# Editing a nanobody against the DnaJ J domain

The site posed a problem of mixed chemistry: tyrosines lay among acidic and basic side chains on two helices, beside a loop carrying histidine, proline and aspartate. A binder had to cover the nonpolar patches without stranding charges away from water.

The target was the J domain of the chaperone protein DnaJ from Lactobacillus delbrueckii subsp. bulgaricus: DYYDVLGVSRDASDAEISKAYRKLAKKYHPDLNHEAGAEEKYKEVNEAYEVLHDPQKRQQYDQFG

The starting binder was a 123-residue nanobody (VHH): EVQLVESGGGLVKPGGSLRLSCAASGFTFSNFDIAWFRQAPGKEREFVSAIMPGGGTLYADSVKGRFTISRDNAKNSLYLQMNSLRAEDTAVYYCAARFLIRRGGNPEMLRVWGQGTLVTVSS

The two are predicted to dock like this:
């Protein structure tokens, strides 16, 4: 669930989604974080953000997803 | 086709400043992690700075406080302002973009590199 990936509620505002994304993306950025699993987390976080920050994609995800 | 072209390199004295540019075609910077890397002679390519979707920035410790990354989404351009340059900053500087693709349903991070621009910091 993309909301779980970002650690926000399904009711999260666009601002809350953006804030959560920035925090997680910095934490797991693979060029600075070389821990096992960081690259996979970075992929998951970016995948979630791609859908949830776009109102049309978010609406489709909430309906079908 | 995705392409990145760096410019702005040159010879500069220690303590000087230089501004690098990276022009992109085939995609928009607002959708992907865009970064600067550098490679000094005989060394491995190293991370310098990145700007992420949503505007967050990252810097390697060696350049914090001296370098500033920025972007102009309307011009599809990435910039690196380099101040207080030192001899150890001498390198070929590369612009790189990272984006997510799906290969057989699996998300994969793909990176595209520019050709590089030479920065020489010397007396």

All structures and binding effects described here were computed by a prediction model, not measured. Numbering is sequential along each chain and follows no antibody scheme. Each trial edited the best binder so far, called the template.

## Trial 1: G56T/R102G

G56 in CDR2 had no steady target contact, while R102 in CDR3 formed a salt bridge with target E47. Versus the template, G56T/R102G was predicted to bind worse. The variant could not be placed reliably on the target. Losing the salt bridge was a plausible cause, although the threonine may have contributed.

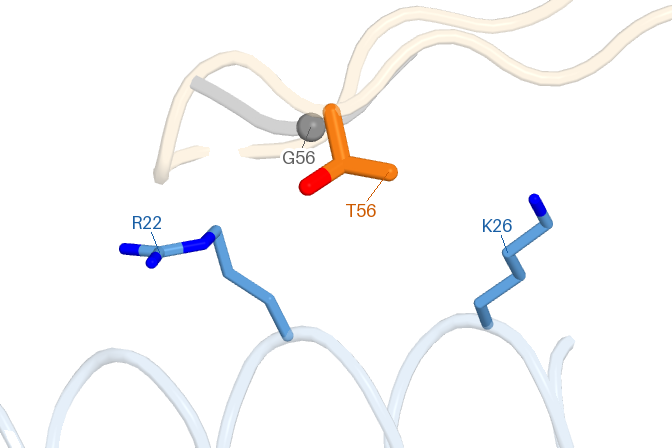
G56T is shown near target R22 and K26, with the old side chain gray, the new one orange and target residues blue. Throughout, dashed lines are the polar contacts of just the one model drawn; the text goes by what most predictions agree on, which may be fewer bonds.

## Trial 2: M52D/G54I

In CDR2, M52 rested against target A25, K26 and H29, and G54 grazed target R22 and Y49. The M52D/G54I variant was a weaker predicted binder than the template. No dependable pose emerged. Either a charge at a packed position or the bulk of isoleucine could have been responsible.

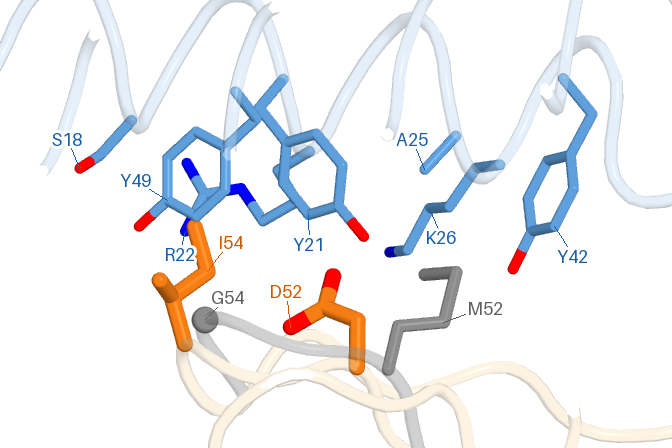
M52D/G54I is shown with target Y21, R22, A25, K26 and Y49.

## Trial 3: M52D/P107A

M52 lay against target A25, K26 and H29, while P107 in CDR3 only brushed target K43 and E47. The prediction classed M52D/P107A as strongly affinity-reducing. Its binding geometry remained uncertain. Suspicion fell on the aspartate shared with trial 2, since a carboxylate is costly to remove from water, but neither trial isolated it.

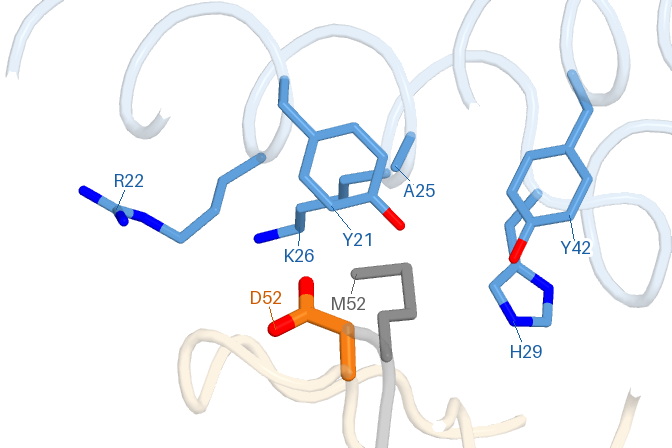
M52D is shown among target Y21, A25, K26 and H29.

## Trial 4: M109E

M109 in CDR3 leaned on target Y42 and K43. The predicted affinity conferred by M109E trailed that of the template. There was no trustworthy pose to inspect, but glutamate probably gave up nonpolar packing and may have been repelled by nearby target E39.

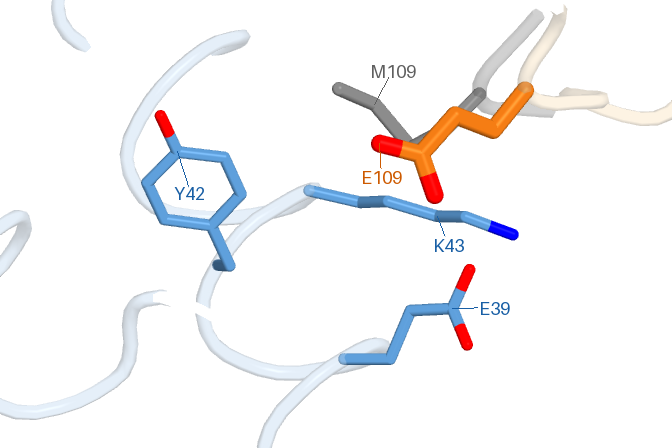
M109E is shown beside target E39, Y42 and K43.

## Trial 5: E108Q/M109L

E108 made marginal contact with target K43, and M109 touched target Y42 and K43. Grafting E108Q/M109L onto the template left its modelled grip about the same, and neither edit was kept. Q108 had no steady contact, while L109 met target E39 and K43. Leucine apparently supplied nonpolar surface that glutamate could not.

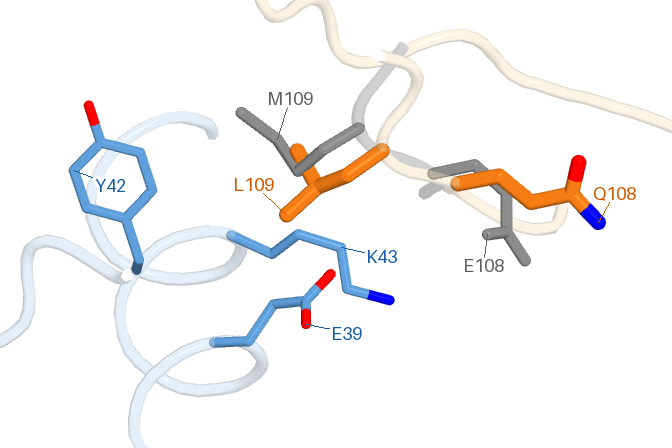
E108Q/M109L is shown with target E39, Y42 and K43.

## Trial 6: E108P/R111W

E108 skimmed target K43, while R111 in CDR3 formed a salt bridge with target D31. Versus the template, E108P/R111W was computed to bind worse. No clear pose resulted. Tryptophan could not replace the charge pair, which may explain the loss, though proline might also have distorted the loop.

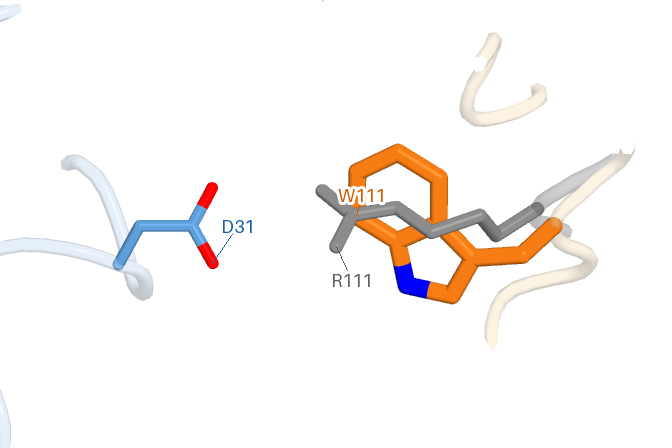
R111W is shown near target D31.

## Trial 7: M52Q/L58Y/L100Y/P107Q

M52 contacted target A25, K26 and H29, and L58 contacted target K26, H29 and L32. L100 lay on target E47, and P107 grazed target K43 and E47. The combined variant was a weaker predicted binder than the template. With four edits and no reliable pose, the cause could not be assigned.

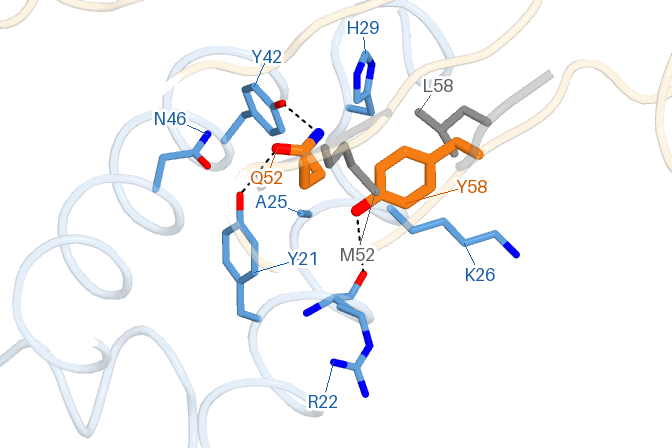
M52Q/L58Y is shown with target Y21, A25, K26, H29 and Y42.

## Trial 8: D33E/M52L

D33 in CDR1 hydrogen-bonded to target H29 and Y42, close to the like charge of target D31. M52 touched target A25, K26 and H29. The prediction classed D33E/M52L as affinity-enhancing, and it became the template.

E33 kept both hydrogen bonds and added packing against target H29, though it remained near D31. L52 touched only target A25. Elsewhere, binder F47 gained contact with target H29, and binder R98 lost contact with target P30. Glutamate's reach or leucine's compact shape may have improved the fit.

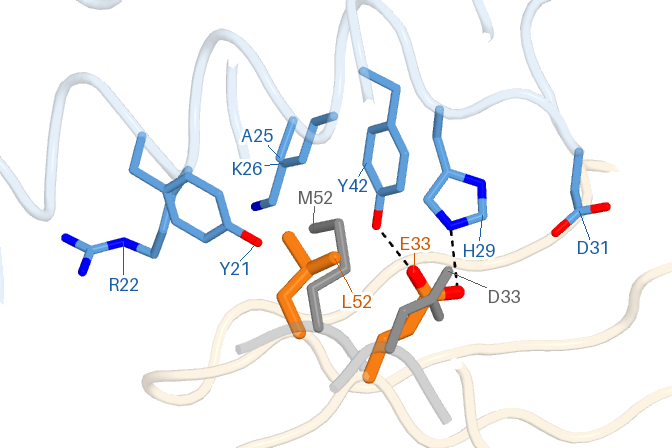
D33E/M52L is shown with target A25, K26, H29, D31 and Y42.

## Trial 9: L52D

L52 sat against target A25. The predicted affinity conferred by L52D fell short of the template's. Although the pose was uncertain, this trial isolated the aspartate. The methyl group of target A25 offered a charge no partner, which probably explained why methionine and leucine suited the position better.

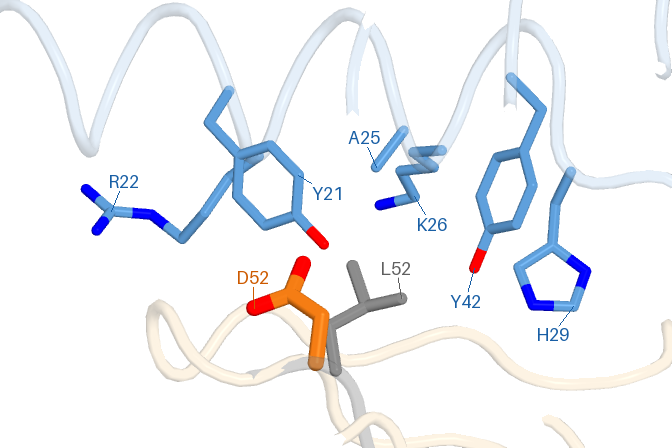
L52D is shown among target Y21, A25, K26 and H29.

## Trial 10: G54A/P107I

G54 just reached target Y49. In this template, P107 lay against target K43 and E47 and made a backbone hydrogen bond to K43. Grafting G54A/P107I onto the template improved its predicted grip, and both edits were carried forward.

A54 nestled against target S18, Y21, R22 and Y49 and made a backbone hydrogen bond to R22. I107 retained the bond to target K43 and the packing on E47. The new contacts suggested that alanine filled a small gap, although its effect was not separated from isoleucine's.

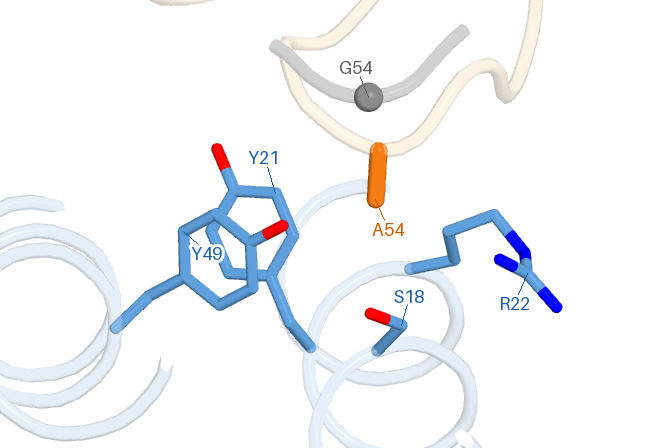
G54A is shown with target S18, Y21, R22 and Y49.

## Trial 11: L52N/L100T

L52 touched target A25, and L100 now rested on target N46. Versus the template, L52N/L100T was predicted to bind far worse. No credible pose was found. Replacing both leucines with polar residues probably weakened packing on both helices, consistent with the earlier polar edits at binder position 52.

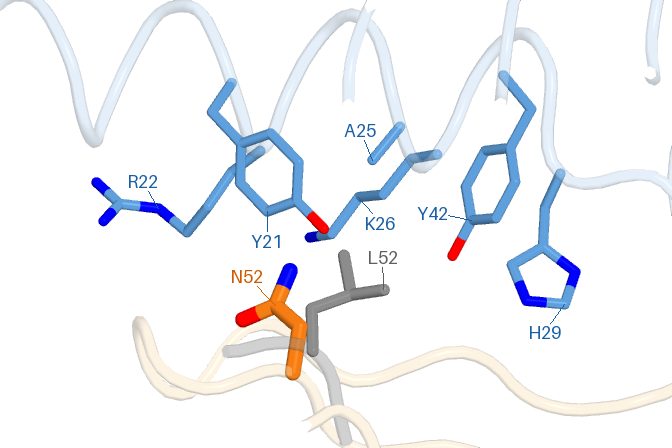
L52N, laid onto the earlier design's pose, is shown with target Y21, A25, K26 and H29.

## Trial 12: F29L

Binder F29 in CDR1 made no steady contact with the target. The F29L variant was a stronger predicted binder than the template and replaced it. L29 made no steady contact either, so the contacts did not explain the gain. An effect on loop shape was one possibility.

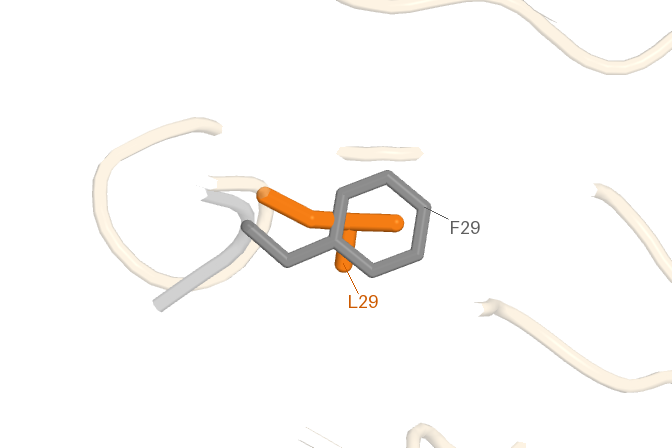
F29L is shown with no target residue close enough to draw.

## Trial 13: E33D/I34M/G56A/L100F

E33 hydrogen-bonded to target H29 and Y42, leaned on H29 and sat near D31. I34 had no steady contact, G56 brushed target R22 and K26, and L100 touched target N46. The prediction classed the set as affinity-enhancing, and all four edits entered the template.

F100 spread across target Y42, K43 and N46, and A56 settled against target R22 and K26. D33 kept both hydrogen bonds without the close approach to target D31, while M34 stayed off the target. Binder L52 gained contact with target H29, but binder F37 and F47 lost target D31 and H29 respectively, and A54 lost its backbone bond. Broader nonpolar coverage plausibly outweighed these losses, though no single edit could be credited.

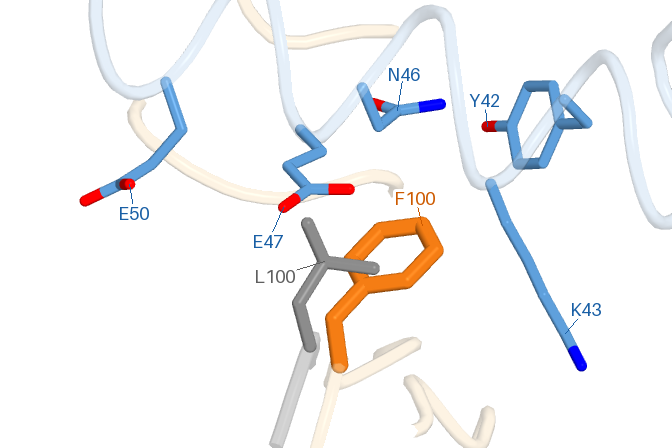
L100F is shown with target Y42, K43, N46, E47 and E50.

## Trial 14: S30G/D33E/G55D/N106R

D33 hydrogen-bonded to target H29 and Y42, whereas S30, G55 and N106 had no steady target contacts. The predicted affinity conferred by these edits roughly equalled that of the template, which was retained.

E33 kept the bonds and added packing on target H29, but again approached D31. The other new residues found no partners, while binder F37 picked up target D31 and binder P53 picked up target Y49. Either acid therefore seemed acceptable at position 33.

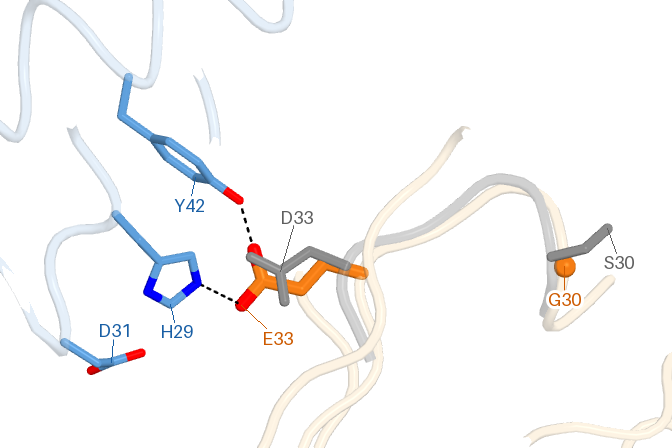
S30G/D33E is shown with target H29, D31 and Y42.

## Trial 15: P53F/R111H

Binder P53 lay against target Y21, and R111 formed a salt bridge with target D31. Grafting P53F/R111H onto the template greatly loosened its modelled grip.

F53 met target Y49 and H53 instead of Y21, and H111 had no steady contact. Binder L52 lost target H29 and binder A56 lost target K26. A new hydrogen bond from R98 to target H29 and contact between M109 and target P30 did not compensate. The broken salt bridge and a shifted CDR2 were both plausible causes.

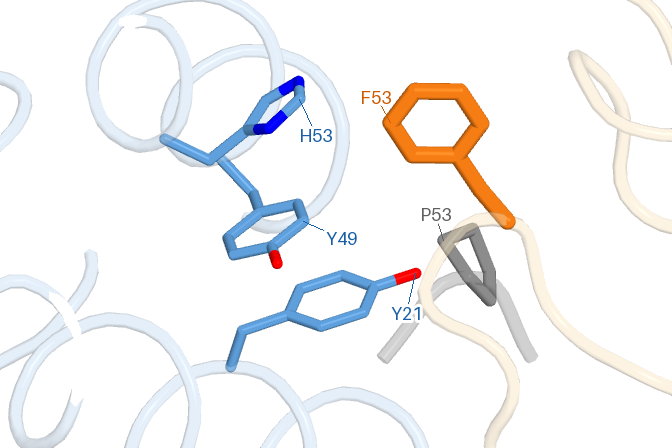
P53F is shown with target Y21, Y49 and H53.

## Trial 16: R98V/M109I

R98 in CDR3 formed a salt bridge with target D31, and M109 covered target E39, Y42 and K43. Versus the template, R98V/M109I was predicted to bind worse. V98 made no steady contact and I109 lost target Y42, although binder F37 gained target D31. Because leucine at 109 had lost Y42 without evident cost, the missing salt bridge was the likelier cause.

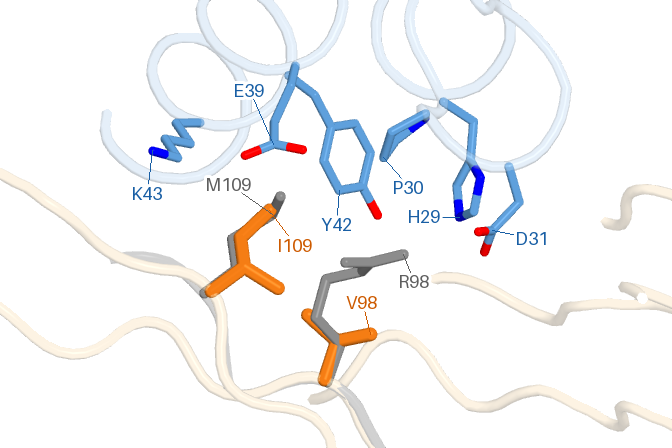
R98V/M109I is shown with target D31, E39, Y42 and K43.

## Trial 17: A50T/R98V

A50 in CDR2 lightly touched target H29, and R98 paired with target D31. The A50T/R98V variant was a weaker predicted binder than the template. T50 pressed against target H29 while binder L52 lost that contact, and M109 gained target P30. V98 again found no partner. This second loss with R98V pointed to the salt bridge, though the edit was never tested alone.

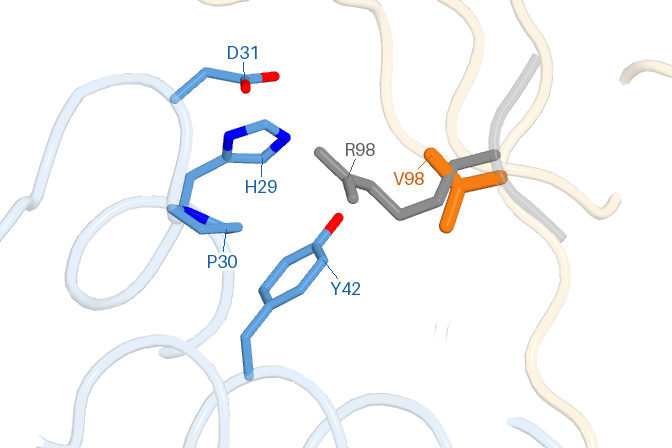
R98V is shown with target H29, P30, D31 and Y42.

## The design carrying F29L/I34M/M52L/G54A/G56A/L100F/P107I

The template from trial 13 was the best overall, with a confidently modelled interface and far better predicted binding than the start.

Its sequence was: EVQLVESGGGLVKPGGSLRLSCAASGFTLSNFDMAWFRQAPGKEREFVSAILPAGATLYADSVKGRFTISRDNAKNSLYLQMNSLRAEDTAVYYCAARFFIRRGGNIEMLRVWGQGTLVTVSS

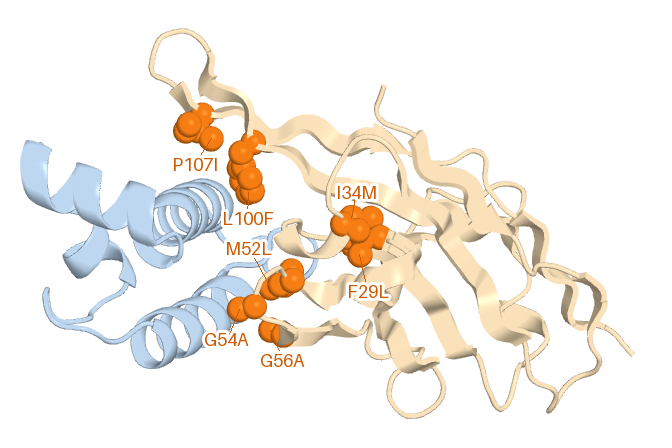
The whole final complex is shown with the target pale blue, the binder pale orange and side chains that differ from the start as orange spheres.

## What this target wants from a binder

The predictions favored arginines at binder positions 98 and 111 facing target D31, another at 102 facing target E47, and either acid at 33 to hydrogen-bond with target H29 and Y42.

Around those anchors, they favored nonpolar side chains. Binder L52, P53, A54, A56 and L58 covered the target from Y21 to L32, with framework F47 against target D31 and L32. On the other helix, binder F100, I107 and M109 covered target E39, Y42, K43, N46 and E47, and leucine appeared tolerable at 109. Leucine at binder position 29 helped without a steady target contact.

The predictions most directly disfavored acids at binder positions 52 and 109. Variants that removed an anchoring arginine, put neutral polar residues at 52 or 100, or put bulky ones at 53 or 54 also fared worse, although those warnings rested on combined edits.